# Side-chain changes in a minibinder against NrdH-redoxin

The starting design was a helical minibinder of 71 residues, modelled against NrdH-redoxin from Auritidibacter.

Target sequence: MSTDDCAPDTPPPVLQVLVKSGCHLCEEAIATAEQIAEEFHVDCGVIDASLRPDLAERFVEEIPVLFVDGLQRDFWRIDTVRLRALLSARRPSSDRPSIEAE

Starting design: SSSPEEKNFREWLRLAKELLKKRPELRKIREEFTEDDYYEVYEKAGGDKDEKKVILGMERIFEFKLEEAAQ

The predicted pose of the binder on its target:
């Protein structure tokens, strides 16, 4: 496996918030997720439910939804203590340098 | 007499426990939730007593706690 196999694609953000228009909890969820993403030096993205009907249908009662590495970890009102703990635990196990496979 | 917030939580808690009794598939939540766990769901829901949201909140918080305990 070559280490120079870098596609121009950007990997998905570590934090993603699924939102819909006219949602008062959604603005607060985005602001909180973005603040904590900055604290942990990870990217944060916003998923518009109107552009993702599959996610809108699946999570209709839980918007806004917080995903960390593509998995739902919170919903409605973000628990910042839990999110910081999740991100802290994530970093120690993922920080090892890659060893090239041959 | 108790504060209005504590009274509202006690009413919410009574509802949550009654809903769990009707749902045998949620027996583990009923058996394992502490009062602090119920309060966490209550706060996350903003005190909302909609039965679908009460059940959903308890299910998701229980799942999150199982995942955290496995780590």
């Amino acid at each position: 496996m070559s280490t120079d196999d870098c596609a121009p694609d950007t990997p998905p953000p570590v934090l993603q918030v699924l939102v819909k228009s006219g949602c008062h909890l959604c603005e607060e969820a985005i602001a909180t997720a973005e603040q904590i993403a900055e604290e942990f030096h990870v990217d944060c993205g916003v998923i518009d439910a109107s552009l993702r009907p599959d996610l809108a249908e699946r999570f209709v009662e839980e918007i806004p939804v917080l995903f960390v590495d593509g998995l739902q970890r919170d919903f409605w009102r973000i628990d910042t203590v839990r999110l910081r703990a999740l991100l802290s635990a994530r970093r120690p196990s993922s920080d090892r340098p890659s060893i090239e496979a041959e | 007499s108790s504060s209005p917030e504590e009274k509202n939580f006690r009413e919410w808690l009574r509802l949550a426990k009654e809903l769990l009794k009707k749902r045998p598939e949620l027996r583990k939540i009923r058996e394992e939730f502490t009062e602090d766990d119920y309060y966490e769901v209550y706060e996350k829901a903003g005190g909302d007593k909609d039965e679908k949201k009460v059940i959903l909140g308890m299910e998701r918080i229980f799942e999150f706690k199982l995942e955290e305990a496995a780590q």

The binder's third and fourth helices lay across a target strand, L71 to F75, and the loop after it, W76 to D79. Binder K44, R60, I61 and F64 gathered around target F75, while A45 and K53 touched target W76. Salt bridges reached target E61, E62, R73, D74 and R82.

All structures and binding outcomes here are computational estimates, and none was measured. Each trial was compared with the working design, the best one up to that point.

## Trial 1: I to A at position 61

Binder I61, in the fourth helix, rested against target F75. Shortening it was computed to be strongly unfavorable. Alanine kept no lasting target contact, probably because a methyl group could not reach the aromatic ring.

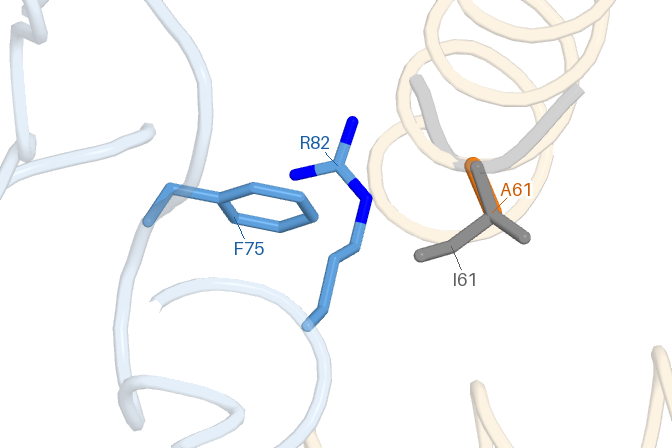
I to A at position 61 near target F75 and R82, with the old side chain gray, the new one orange and the target's residues blue. Each close-up shows one of several predicted models, with close polar atoms joined by dashes; the text counts only contacts that most of the models share.

## Trial 2: R to A at position 60

Binder R60 lay against target F75 and E62, forming a salt bridge with the latter. The change was computed to be highly unfavorable. Alanine still touched F75 but lost E62. Some contacts formed elsewhere, but binder E40 lost its bridge to target R82, and K44 its hydrogen bonds to target R77. Arginine's combination of reach and charge probably helped seat the binder.

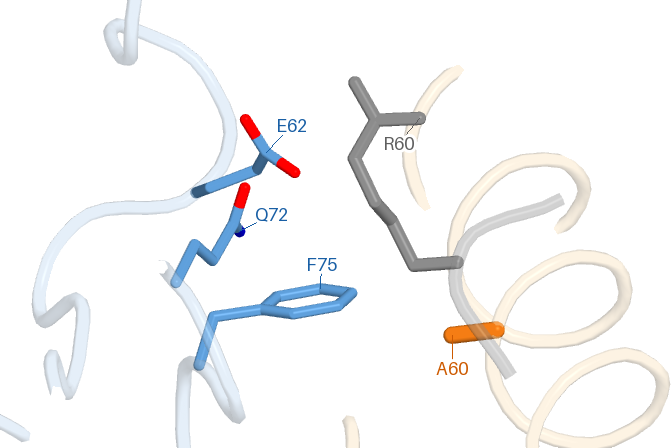
R to A at position 60, with target E62, Q72 and F75.

## Trial 3: K to Y at position 44, E to Q at position 68

Binder K44, in the third helix, paired with target D74, leaned on F75 and W76, and hydrogen-bonded to the F75 and R77 backbone. Binder E68, in the fourth, paired with target R82. Together the changes were computed to be very unfavorable, and the binder could not be placed reliably. Both removed a salt-bridging charge, so either could have been responsible.

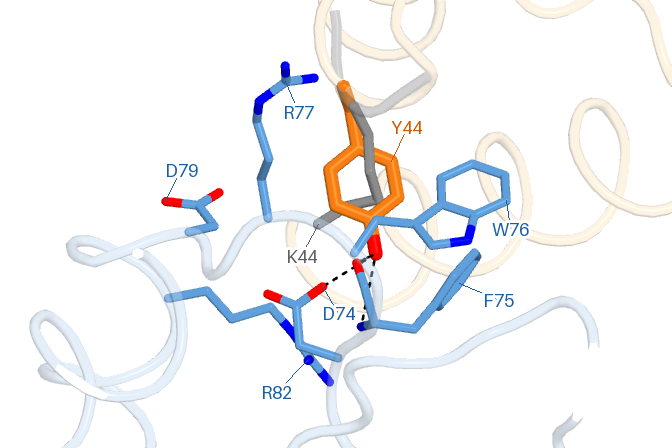
K to Y at position 44, with target D74, F75, W76, R77, D79 and R82.

## Trial 4: G to R at position 46, I to E at position 61

Binder G46, in a loop, grazed target R77, and I61 met target F75. The computed result was sharply unfavorable, with no dependable binding arrangement. A carboxylate may have suited the nonpolar ring poorly, or arginine may have strained the loop.

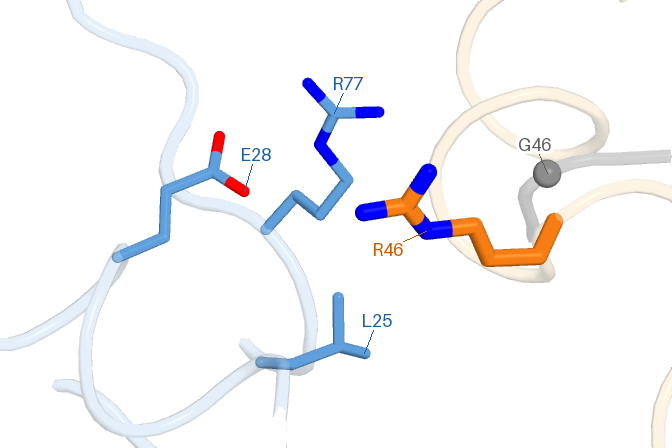
G to R at position 46, with target L25, E28 and R77.

## Trial 5: A to G at position 45

Binder A45, in the third helix, touched target W76. Removing its methyl group was computed to be neutral, and alanine stayed. Glycine only brushed target W76 and R77, suggesting that the methyl contact contributed little.

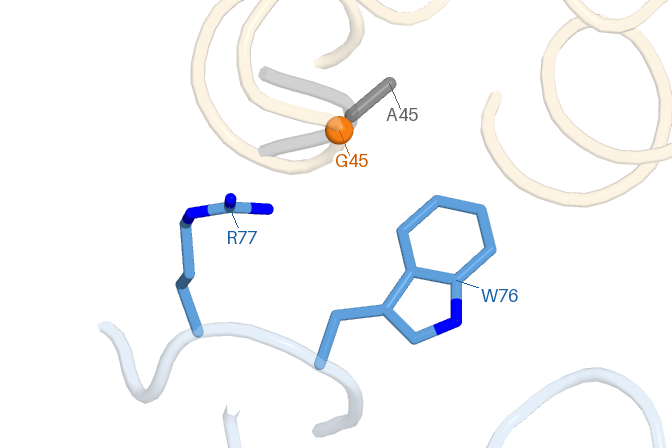
A to G at position 45, with target W76 and R77.

## Trial 6: K to L at position 65

Binder K65, in the fourth helix, had no persistent target contact. Leucine there was computed to be unfavorable. It made no lasting contact either, while binder A45 left target W76 and K44 moved away from target R82. These shifts did not clearly explain the result.

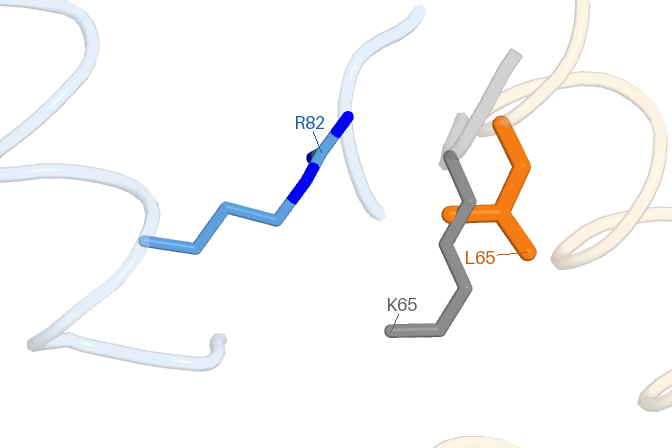
K to L at position 65, with target R82.

## Trial 7: F to I at position 64

Binder F64, in the fourth helix, lay along the target strand from Q72 to F75. Isoleucine was computed to be favorable and entered the working design. It kept target Q72, R73 and F75 but gave up D74. Binder L56 also lost target E62, and E67 lost its bridge to target R73. With no contacts gained, the reason was uncertain, though a compact branched side chain may have fitted the strand better.

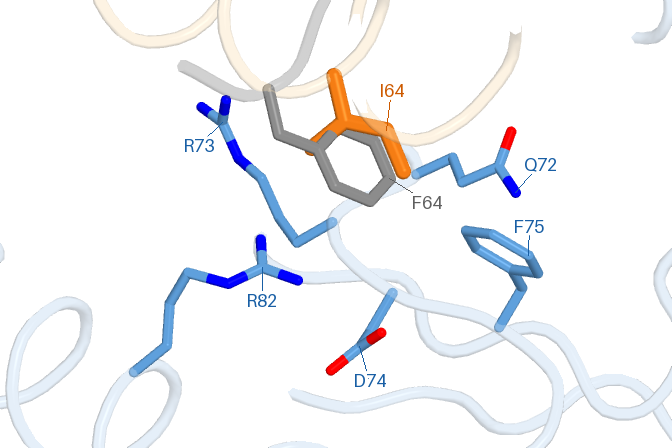
F to I at position 64, with target Q72, R73, D74, F75 and R82.

## Trial 8: E to M at position 43, I to Y at position 64

Binder E43, in the third helix, skimmed target R77, while I64 covered target Q72, R73 and F75. This pair was computed to be strongly unfavorable. Methionine likewise only skimmed R77. Tyrosine lost Q72 but touched D74 and hydrogen-bonded to its backbone. A bulky ring may again have fitted poorly, although methionine's share was unknown.

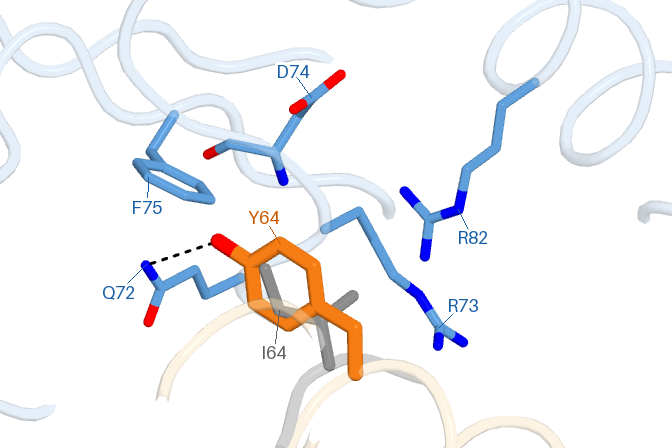
I to Y at position 64, with target Q72, R73, D74, F75 and R82.

## Trial 9: K to Y at position 53, E to K at position 68

Binder K53, in the fourth helix, rested on target W76. Binder E68 now touched target R73 as well as pairing with R82. The combination was computed to be highly unfavorable and left the binder's placement uncertain. Lysine could have been repelled by both arginines, but the tyrosine might also have contributed.

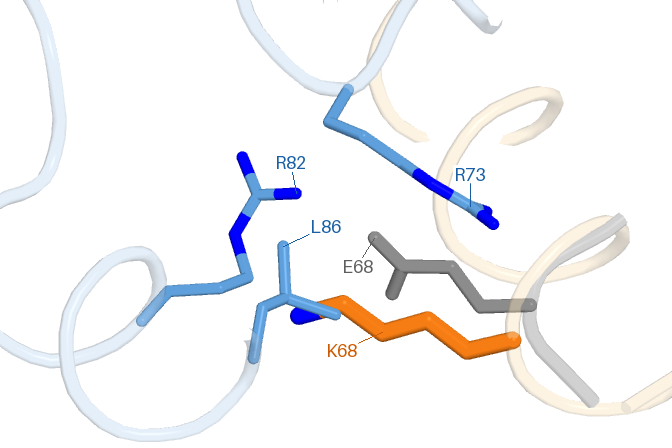
E to K at position 68, overlaid on the earlier design's pose, with target R73, R82 and L86.

## Trial 10: P to S at position 4, I to Y at position 61

Binder P4, in the first helix, had no stable target contact, and I61 sat against target F75. The two changes were computed to be favorable, and both were carried forward. Serine made no lasting contact, while tyrosine kept F75. Packing between the aromatic rings was a plausible reason, although neither change was tried alone.

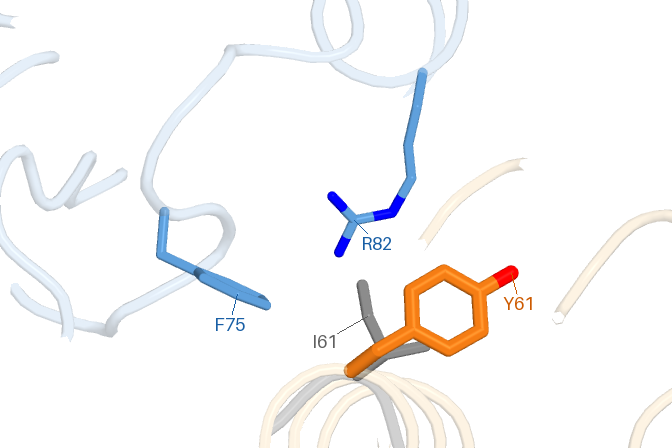
I to Y at position 61, with target F75 and R82.

## Trial 11: E to R at position 43

Binder E43 made only glancing contact with target R77. Reversing its charge was computed to be favorable, and arginine joined the working design. It lay against R77 and hydrogen-bonded to the backbone of target R77 and I78. Binder E40 also gained contact with target D79, and K44 with target W76. Arginine probably suited this loop because it can donate hydrogen bonds to backbone carbonyls, which glutamate and methionine side chains cannot.

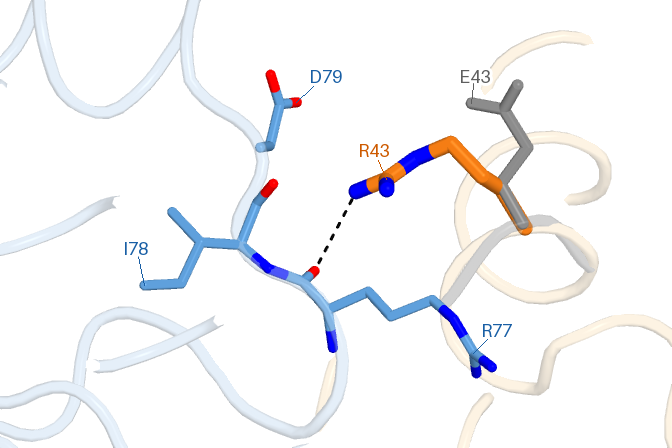
E to R at position 43, with target R77, I78 and D79.

## Trial 12: A to W at position 45, E to D at position 68

Binder A45 bordered target W76, and E68 reached target R73 and R82. The outcome was computed to be very unfavorable, and no trustworthy complex emerged. Tryptophan may have crowded W76, or aspartate, one carbon shorter than glutamate, may have fallen short of R82.

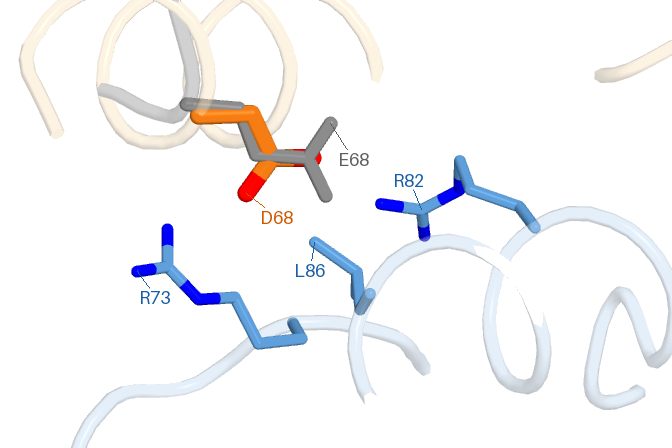
E to D at position 68, overlaid on the earlier design's pose, with target R73, R82 and L86.

## Trial 13: Q to Y at position 71

The binder's terminal Q71 hydrogen-bonded to target R73. Tyrosine made no appreciable computed difference, so glutamine remained. The ring settled against target L71 and R73, perhaps trading the hydrogen bond for packing of similar value.

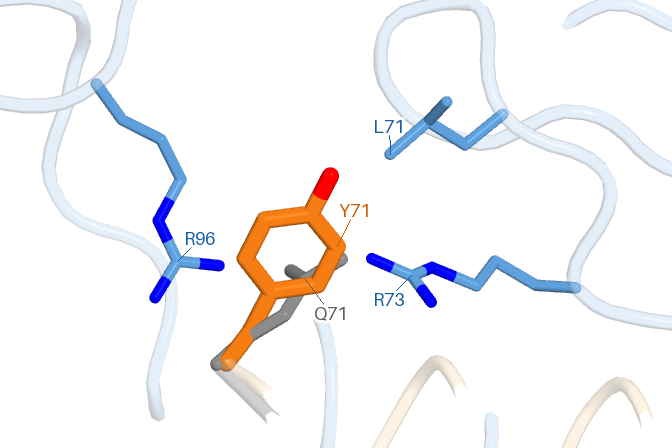
Q to Y at binder position 71, with target L71, R73 and R96.

## Trial 14: A to V at position 45, E to F at position 68

Binder A45 adjoined target W76, while E68 touched target R73 and paired with R82. These changes were computed to be strongly unfavorable. Valine kept W76, and binder K44 gained a hydrogen bond to the target F75 backbone. Phenylalanine left both arginines for target L86. The lost salt bridge was a likely cause, though valine could not be excluded.

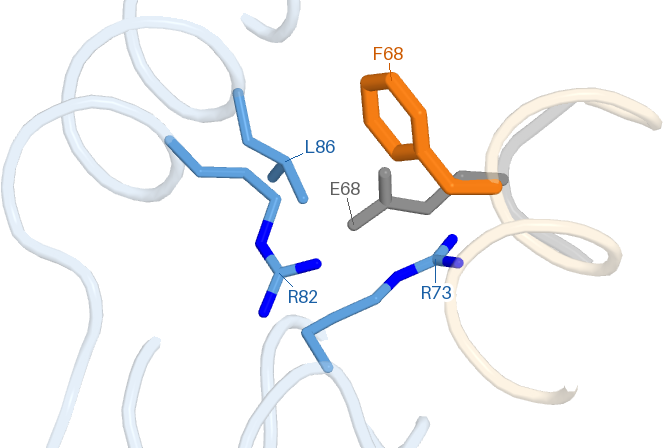
E to F at position 68, with target R73, R82 and L86.

## Trial 15: Y to F at position 61

Binder Y61 leaned on target F75. Dropping its hydroxyl was computed to be essentially neutral, and tyrosine was retained. Phenylalanine kept the same contact, suggesting that the ring mattered more than the hydroxyl.

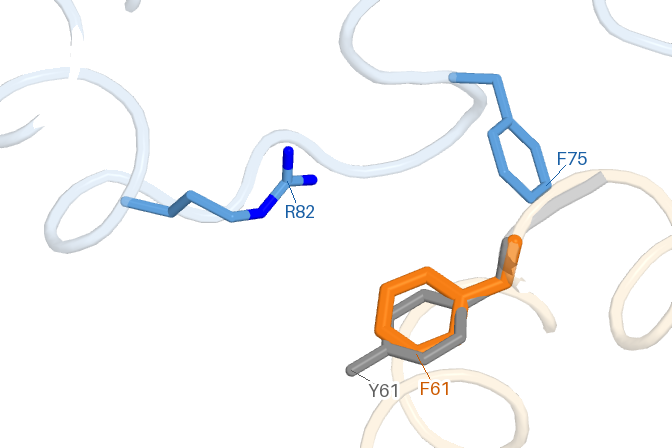
Y to F at position 61, with target F75 and R82.

## Trial 16: L to R at position 56, I to V at position 64

Binder L56, in the fourth helix, touched target E61, and I64 lay on target Q72, R73 and F75. Changing both was computed to be highly unfavorable, with no reliable placement of the binder. Valine may have been too small for the strand site, or arginine may have disturbed local packing despite the nearby acid.

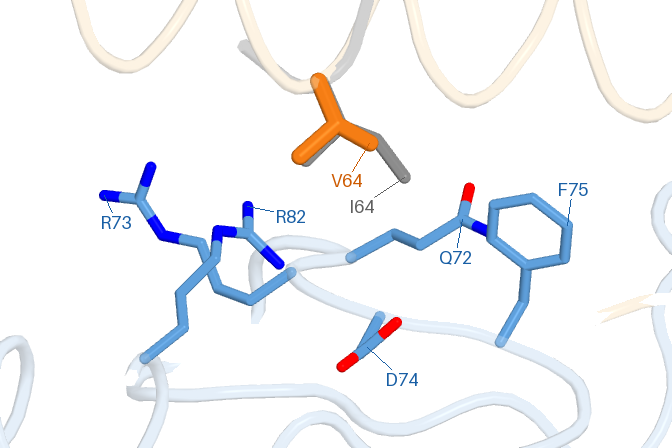
I to V at position 64, with target Q72, R73, D74, F75 and R82.

## The overall best design

The best design came from trial 11 and carried S4, R43, Y61 and I64. Its interface was confidently modelled, and its predicted binding was far more favorable than the starting design's.

Final design: SSSSEEKNFREWLRLAKELLKKRPELRKIREEFTEDDYYEVYRKAGGDKDEKKVILGMERYFEIKLEEAAQ

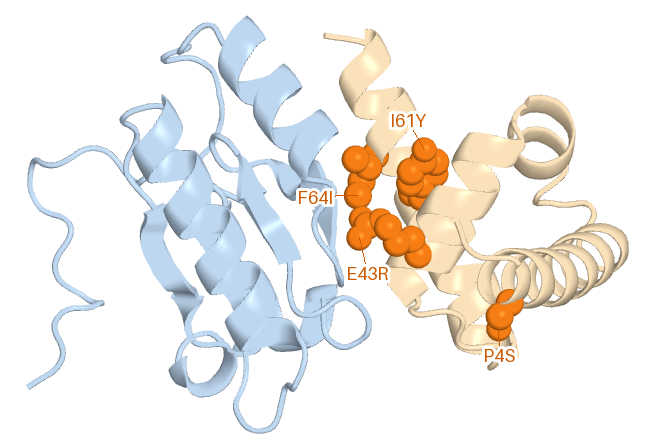
The whole final complex, with the target pale blue, the binder pale orange and side chains that differ from the start as orange spheres.

## What this target wants from a binder

The predictions favored surrounding target F75 with a large nonpolar or aromatic side chain at binder position 61, isoleucine at 64, and arginine at 60, which also paired with target E62. Along the target loop, they favored arginine at 43 to bond with the R77 and I78 backbone.

They also supported keeping binder K44 opposite target D74 and E68 opposite target R82, although both were changed only alongside other residues. Binder position 45 tolerated glycine, and 71 tolerated tyrosine.

The clearest things to avoid, by these predictions, were alanine at binder position 60 or 61 and, less severely, leucine at 65. Paired changes also cautioned against glutamate at 61, tyrosine or valine at 64, and bulk at 45.